The binder, an antibody Fv, covers a patch of strands, loops and a little helix on a PilZ domain-containing protein from Nitrobacteraceae. This surface offers an aromatic ring among basic, acidic and small polar side chains.

Target: MSEHRIAPRKRVFKAGTIEFGGGGIDCTVRNLSDTGAALSVESPAGIPSEFNLVVVSDQISRMCRVVWRKENRIGITFD

Starting design: VH: QVQLVQSGAEVKKPGASVKVSCKASGYTPRYYSMSWVRQAPGQGLEWMGVIDSLGDTLYAQKLQGRVTMTTDTSTSTAYMELRSLRSDDTAVYYCARHNPNTMAVWGQGTTVTVSS VL: DIQMTQSPSSLSASVGDRVTITCRASEDISNQLSWYQQKPGKAPKLLIYAASSLATGVPSRFSGSGSGTDFTLTISSLQPEDFATYYCQQSYLGYTFGQGTKLEIK

Predicted structure:
């Protein structure tokens, strides 16, 4: 019987940038996995449903899509 | 150029709480993260946790449940409260500003002594 | 939490010597490792970030190397002002420090 391994989400606290329209918004990256993340932002207002997420410490620059928004948090999935 | 100035030394009894402040002067960006790090006498550095300017936190596992970190953006001041103090909480407590994920700017330290 | 183990715990060296301090992580942390210098009674000072990048104002005799789990801080020609304790720190998952390496100048 082969073991099915599911990597757990990692509780991180890393600086990130939400890039769209030639500009960027600072965020904190939380609960990062291969498929998604939770982002803390000052305000979700004006952030589009698709954007490029940059996390310099992890050398991430990936397109992502918003799955949910709640107060100062945004859940995203990577393309 | 930012400087971090911490509150003065504290002497506490076991079971009490302590709240240390860390005020930023000079330029402070809208978004930043601040860690708290302690060092017991003759010992190494111990990371306690981090808070960002939005109030989001991550605490070291060892201290989960005993520590609370807060910010007051109107005064550019971060706070760290440690509850249920024990003698082995005697240490110098530092605040440190992240840039963006490394601790580039440090406060001068606050000595907290826990004794009977 | 990720554990960081430094070696040696202390060492003595002469001015002009090449000094090497190592740090091992309990799991792969990519290049997310920093080095700090701390002198007695003072706050730590950032030396190296991202394993090998020199922080602003740090002399070029300091260098860092490594990736994954094994990392090295090297001082190519020891100066009297380098007497201090050195700490590694991972920033991959939390911000855990190594136990420190005390460098004494003969």
């Amino acid at each position: 019987m082969s073991e099915h391994r599911i990597a757990p989400r990692k509780r991180v606290f890393k600086a990130g940038t939400i890039e769209f329209g030639g500009g960027g918004i600072d965020c904190t990256v939380r609960n990062l996995s291969d498929t998604g993340a939770a982002l803390s932002v000052e305000s979700p207002a004006g952030i589009p449903s698709e954007f490029n997420l940059v996390v310099v410490s992890d050398q991430i620059s990936r397109m992502c899509r918003v799955v949910w928004r709640k107060e100062n948090r945004i859940g995203i999935t990577f393309d | 150029q930012v400087q971090l100035v911490q509150s003065g030394a504290e002497v506490k009894k076991p079971g009490a709480s302590v709240k240390v402040s860390c005020k930023a002067s000079g330029y402070t960006p809208r978004y930043y993260s601040m860690s708290w790090v302690r060092q017991a006498p003759g010992q190494g550095l111990e990371w306690m946790g981090v808070i960002d300017s939005l109030g989001d936190t991550l605490y070291a596992q060892k201290l989960q449940g005993r520590v609370t970190m807060t910010t007051d953006t109107s005064t550019s001041t971060a706070y760290m409260e440690l509850r249920s103090l024990r003698s082995d909480d005697t240490a110098v407590y530092y605040c440190a500003r992240h840039n963006p994920n490394t601790m580039a700017v440090w406060g001068q330290g606050t000595t907290v002594t826990v004794s009977s | 939490d990720i554990q960081m183990t430094q070696s040696p715990s202390s060492l003595s060296a002469s001015v002009g010597d090449r000094v090497t301090i190592t740090c091992r992580a309990s799991e792969d942390i990519s290049n997310q490792l920093s080095w700090y210098q701390q002198k007695p009674g003072k706050a730590p000072k950032l030396l190296i970030y991202a394993a090998s990048s020199l922080a602003t104002g740090v002399p070029s005799r300091f260098s860092g190397s490594g990736s994954g789990t094994d990392f090295t801080l090297t001082i190519s020609s020891l100066q009297p002002e380098d007497f201090a304790t050195y700490y590694c720190q991972q920033s991959y998952l939390g911000y855990t420090f190594g136990q420190g390496t005390k460098l004494e100048i003969k």

Binder residues are marked heavy or light, and numbering is sequential along each chain. All structures and outcomes here are computed predictions, and none has been measured.

## Candidate 1

Q: Heavy P100 rests on target A15, while heavy M103 has no steady target contact. If heavy P100R and M103P were made, would binding suffer?

A: No, binding is predicted to improve, and this becomes the baseline. Heavy R100 lies against target V56, and heavy P103 stays off the target. Heavy Y31 gains a hydrogen bond to the backbone of target C27, and heavy N101 meets target K14. Moving the proline may reshape CDR-H3 favorably, but neither mutation is tested alone.

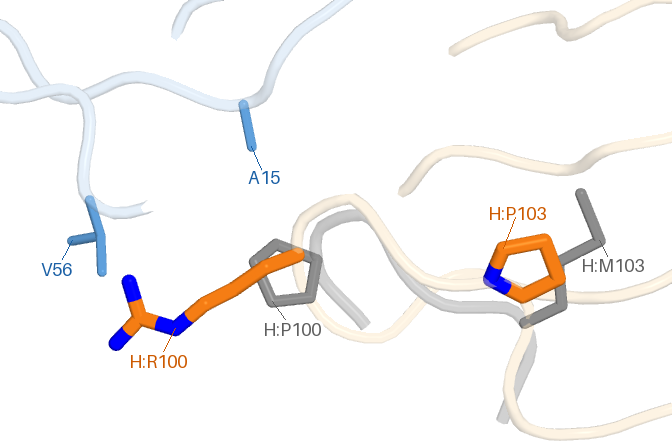
Heavy P100R and M103P with target A15 and V56; old side chains are gray, new ones orange and target residues blue. Dashes in these pictures mark polar contacts in a single prediction; the discussion ignores those that don't recur across predictions.

## Candidate 2

Q: Heavy D56 forms salt bridges with target R30 and R73 and contacts target F13 and S40. Heavy R100 touches target V56, and light Y92 hydrogen-bonds to target K10 and K14. Weaker or stronger: the binder with heavy D56G, heavy R100A and light Y92W?

A: Far weaker, by prediction. Heavy G56 and light W92 only graze the target, and heavy A100 loses steady contact. Removing the acid from a basic patch is a plausible cause, though all three mutations give something up.

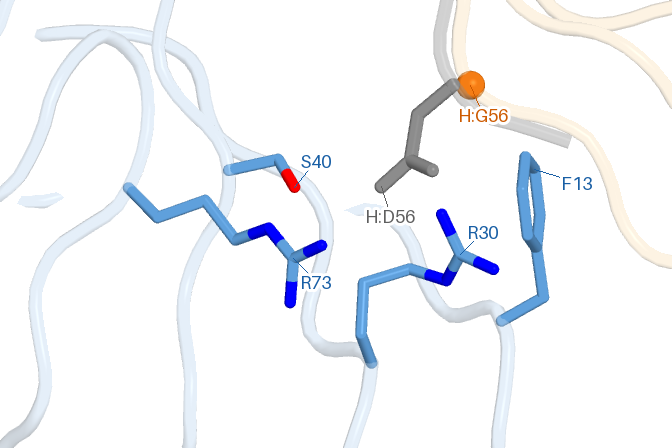
Heavy D56G with target F13, R30, S40 and R73.

## Candidate 3

Q: Heavy R100M and light Y92D replace the residues meeting target V56 and target K10 and K14, respectively. Which label fits: beneficial, detrimental or neutral?

A: Severely detrimental in the model. No reliable pose emerges, so contacts cannot explain the loss.

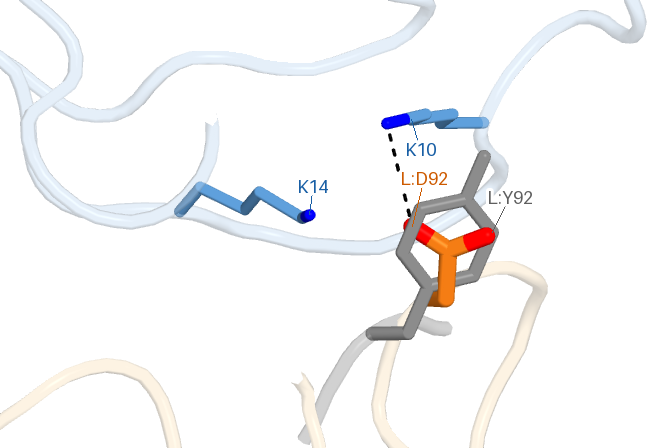
Light Y92D with target K10 and K14.

## Candidate 4

Q: Heavy D52 touches target F13 and hydrogen-bonds to target T28, heavy N99 lacks steady contact, and light Q32 bonds to target K14, S57 and D58. Would binding suffer with heavy D52S, heavy N99Y and light Q32K?

A: Yes, predicted binding suffers greatly. The pose is too uncertain to read. A lysine near target K14 could be repelled, but that is only a chemical guess.

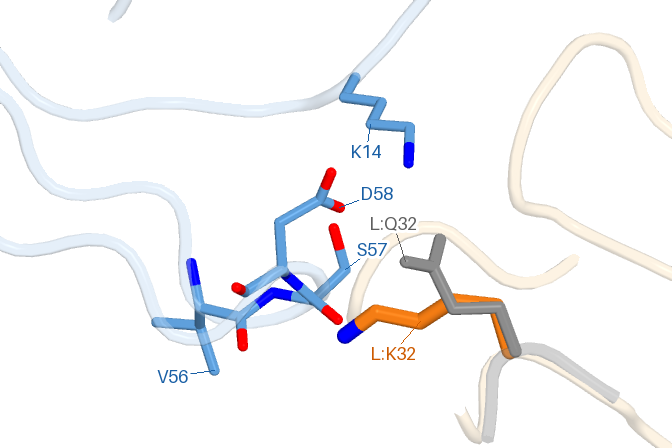
Light Q32K, overlaid on the baseline pose, with target K14, V56, S57 and D58.

## Candidate 5

Q: Heavy Y31 lies on target D26 and C27, hydrogen-bonding to the latter's backbone and to target T28. Heavy I51 brushes target F13. Weaker or stronger with heavy Y31P and I51E?

A: Much weaker, as modelled. Heavy P31 keeps only target D26, while heavy E51 still brushes target F13. Proline lacks tyrosine's reach and hydroxyl, which probably matters, and the new charge may add to the cost.

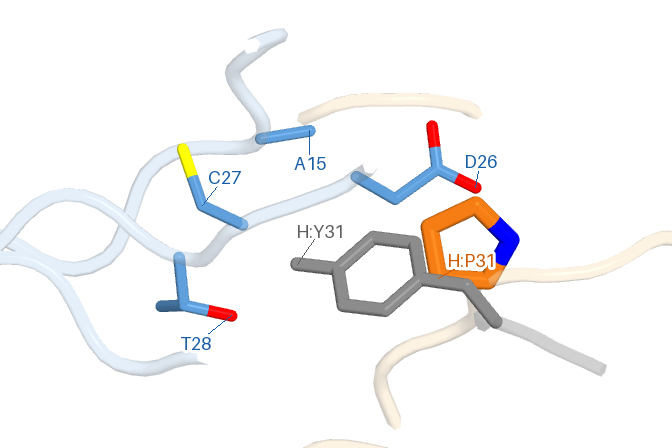
Heavy Y31P with target A15, D26, C27 and T28.

## Candidate 6

Q: Heavy N101 touches target K14 and hydrogen-bonds to target S57 and the A15 backbone. Heavy P103 has no steady contact, and light N31 grazes target S57 and Q59. Are heavy N101D, heavy P103M and light N31I together beneficial, detrimental or neutral?

A: They are predicted to be highly detrimental. Heavy D101 retains only target A15, and light I31 meets target V56. The pose shifts, moving heavy Y31 off target D26 and C27 onto target T28, S40 and V41. The loss may reflect this wider rearrangement.

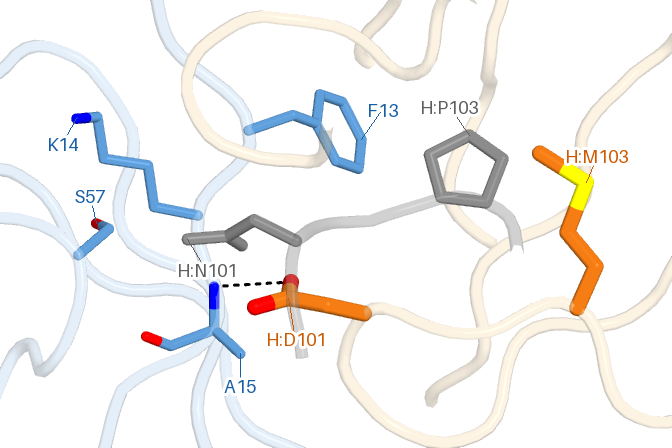
Heavy N101D and P103M with target F13, K14, A15 and S57.

## Candidate 7

Q: Light E27, salt-bridged to target K10 in the starting design, only skims it in the baseline. If light E27K were made, would binding suffer?

A: Yes, binding is expected to suffer. Light K27 makes no steady contact. Heavy R30 gains a salt bridge to target D26, but heavy Y31 loses its bond to target C27. Even a loosely placed acid probably suits target K10 better than another positive charge.

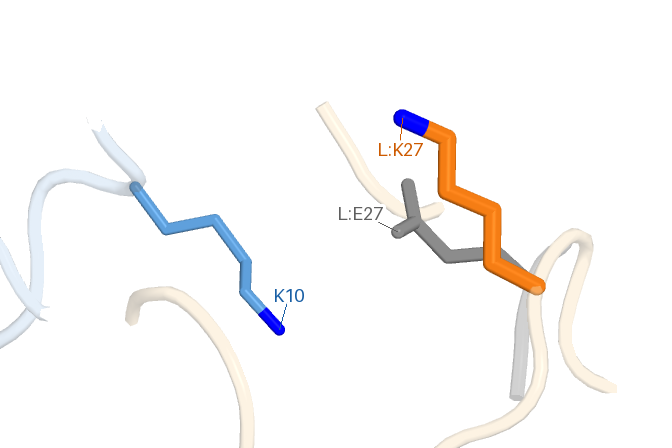
Light E27K with target K10.

## Candidate 8

Q: Heavy Y31 spans target D26 to T28, and heavy R100 touches target V56. Weaker or stronger: the binder with heavy Y31R and R100H?

A: Weaker, by computation. Heavy R31 holds only target D26, bonding to its backbone, and heavy H100 has no steady partner. Heavy N101 also loses its hydrogen bonds. Arginine seems to cover this strand less well than tyrosine, though either mutation could be responsible.

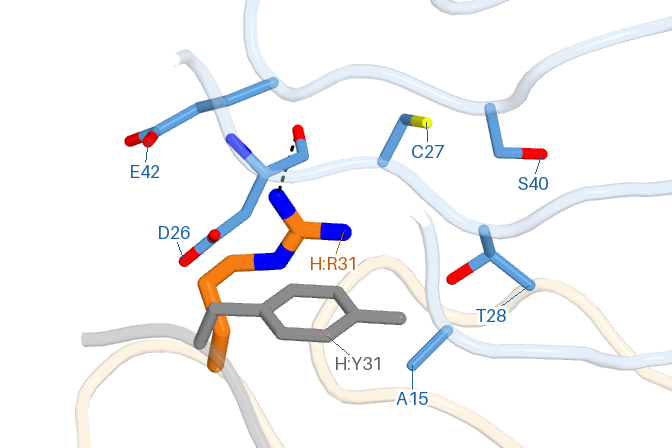
Heavy Y31R with target A15, D26, C27, T28, S40 and E42.

## Candidate 9

Q: Heavy L54 sits against target S40, V41 and E42. Which label suits heavy L54K: beneficial, detrimental or neutral?

A: Detrimental, the model predicts. Lysine keeps those neighbors and adds a hydrogen bond to target T28, but heavy Y31, heavy R100 and light Q32 each lose a contact. The new bond apparently cannot repay a poorer fit elsewhere.

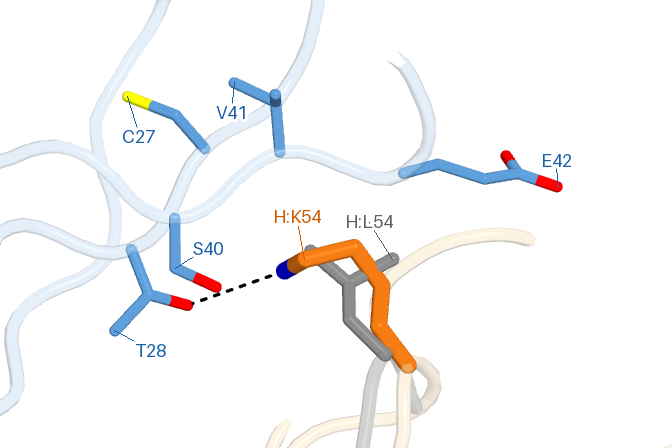
Heavy L54K with target C27, T28, S40, V41 and E42.

## Candidate 10

Q: Light L93 leans on target K10 and R11. If light L93W were made, would binding suffer?

A: Yes, predicted binding falls sharply. Tryptophan keeps both contacts and reaches target V12, yet heavy Y31 loses its bond to target C27 and heavy R100 leaves target V56. Bulk against this target loop may disturb how the heavy chain sits.

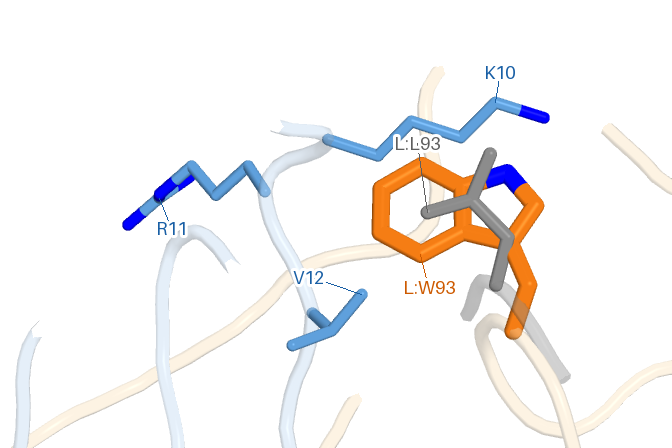
Light L93W with target K10, R11 and V12.

## Candidate 11

Q: Heavy S33 makes only glancing contact with target F13. Weaker or stronger: the binder with heavy S33F?

A: Stronger, as predicted by the model, and the mutation joins the baseline. The ring fits against target F13, K14, A15 and T28. Heavy Y31 gains a bond to the backbone of target T28, while heavy L54 leaves target S40. Phenylalanine probably fills space that serine leaves empty.

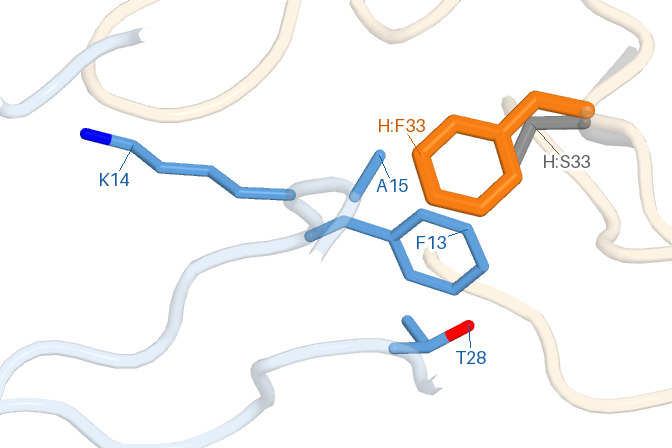
Heavy S33F with target F13, K14, A15 and T28.

## Candidate 12

Q: Neither heavy N99 nor heavy T102 steadily touches the target. Are heavy N99V and T102S beneficial, detrimental or neutral?

A: About neutral in the prediction, so the baseline stands. Both new residues stay off the target. Heavy N101 trades its hydrogen bonds and its contact with target K14 for packing against target S57, apparently at little net cost.

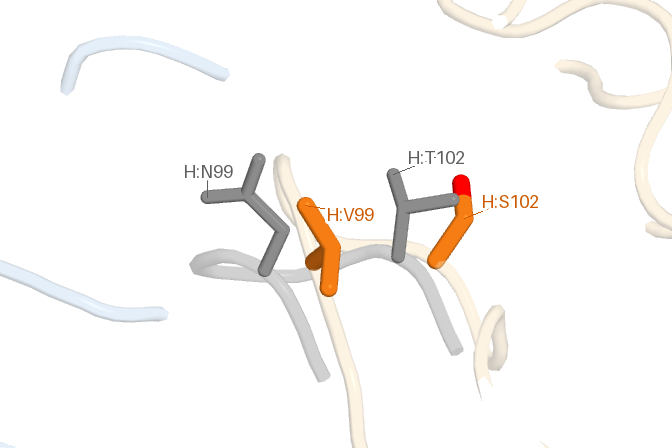
Heavy N99V and T102S, with no target residue near enough to draw.

## Candidate 13

Q: Heavy Y31 holds target D26 to T28, heavy F33 covers target F13 to A15 and T28, and heavy D56 pairs with target R30 and R73. Would heavy Y31R, F33S and D56Y make binding suffer?

A: Yes, computed binding is far worse. Heavy R31 meets target A15 and the C27 backbone, while heavy S33 scarcely reaches target F13. Heavy Y56 touches target F13, T28, S40 and V41 but cannot form salt bridges. Its packing probably fails to offset the lost charge pairing and the rings removed from CDR-H1.

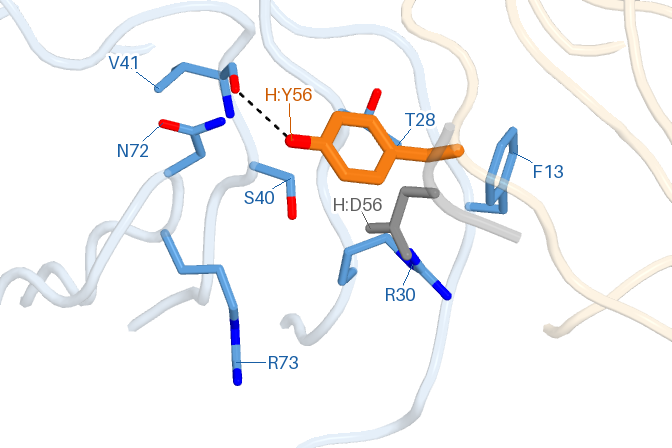
Heavy D56Y with target F13, T28, R30, S40, V41, N72 and R73.

## Candidate 14

Q: Heavy M34, heavy T102 and light S53 all lack steady target contact. Weaker or stronger with heavy M34L, heavy T102S and light S53N?

A: Neither: predicted binding is about the same, and the baseline stays. These mild replacements also remain off the target, which likely explains the result.

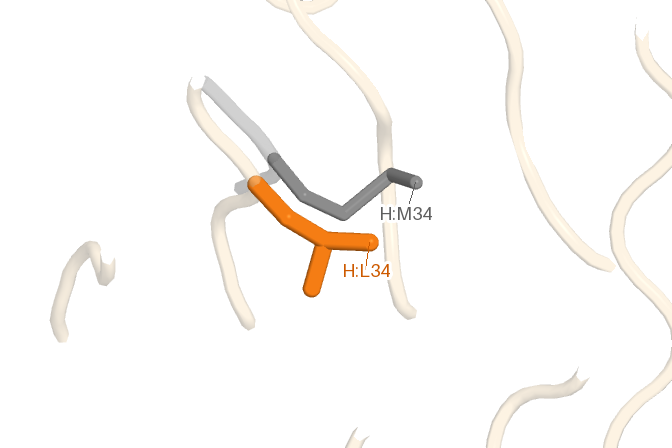
Heavy M34L, with no target residue in drawing range.

## Candidate 15

Q: Heavy F33 lies against target F13, K14, A15 and T28, and light Q32 hydrogen-bonds to target K14, S57 and D58. Are heavy F33Y and light Q32W beneficial, detrimental or neutral?

A: Strongly detrimental, as modelled. Heavy Y33 bonds to target T28 but leaves target K14, and heavy Y31 loses its bonds to the target backbone. Light W32 touches target K14, V55 and S57 without hydrogen bonding. Either the added hydroxyl or the lost glutamine network could be to blame.

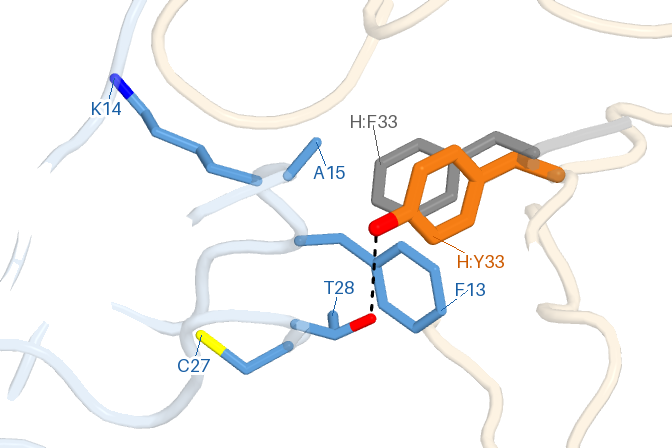
Heavy F33Y with target F13, K14, A15, C27 and T28.

## Candidate 16

Q: Heavy N99, light S53 and light G94 have no steady target partners. If heavy N99V, light S53N and light G94N were made, would binding suffer?

A: No, it is predicted to improve, and all three are kept. None makes steady contact, but heavy L58 now reaches target R11, and heavy N101 rearranges as in candidate 12. The first two mutations appear in neutral candidates, hinting that light G94N helps shape CDR-L3, but no candidate isolates it and the contacts leave the gain unexplained.

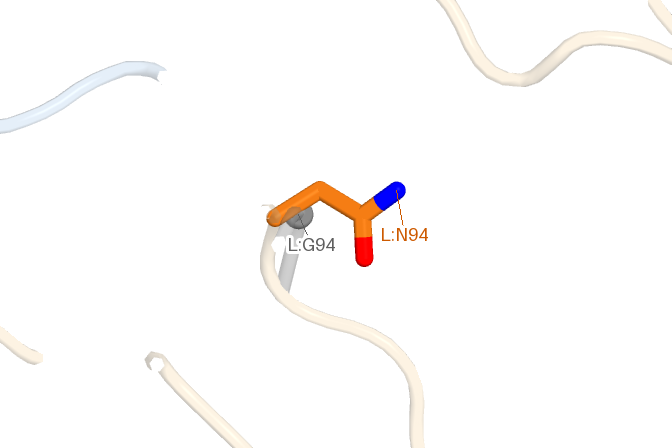
Light G94N, with no target residue close enough to show.

## What this target wants

Candidate 16 is the best design overall, with far better predicted binding than the start. It carries heavy S33F, N99V, P100R and M103P, plus light S53N and G94N.

Final design: VH: QVQLVQSGAEVKKPGASVKVSCKASGYTPRYYFMSWVRQAPGQGLEWMGVIDSLGDTLYAQKLQGRVTMTTDTSTSTAYMELRSLRSDDTAVYYCARHVRNTPAVWGQGTTVTVSS VL: DIQMTQSPSSLSASVGDRVTITCRASEDISNQLSWYQQKPGKAPKLLIYAASNLATGVPSRFSGSGSGTDFTLTISSLQPEDFATYYCQQSYLNYTFGQGTKLEIK

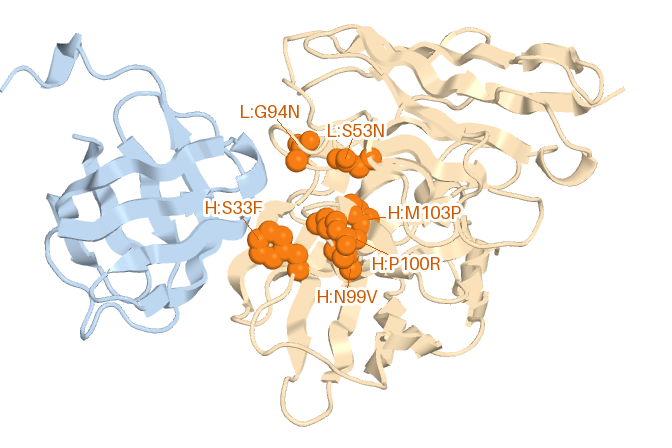
The final complex, with the target pale blue, the binder pale orange and side chains that differ from the start as orange spheres.

The predictions favor surrounding target F13 with heavy F33, V50, D52 and L58, and the phenylalanine is the only gain traced to a single mutation. They also favor tyrosine at heavy 31 along target D26 to T28, an acid at heavy 56 facing target R30 and R73, glutamine at light 32 among target K14, S57 and D58, and tyrosine at light 92 beside target K10. Those preferences are less certain, since they rest on combined mutations.

Leucine suits heavy 54 and light 93, where lysine and tryptophan, respectively, lower predicted binding despite adding contacts. A positive charge at light 27 is also best avoided. Overall, the predictions favor filling open space near target F13 while preserving the charge pairs and the hydrogen bonds of heavy Y31 and light Q32.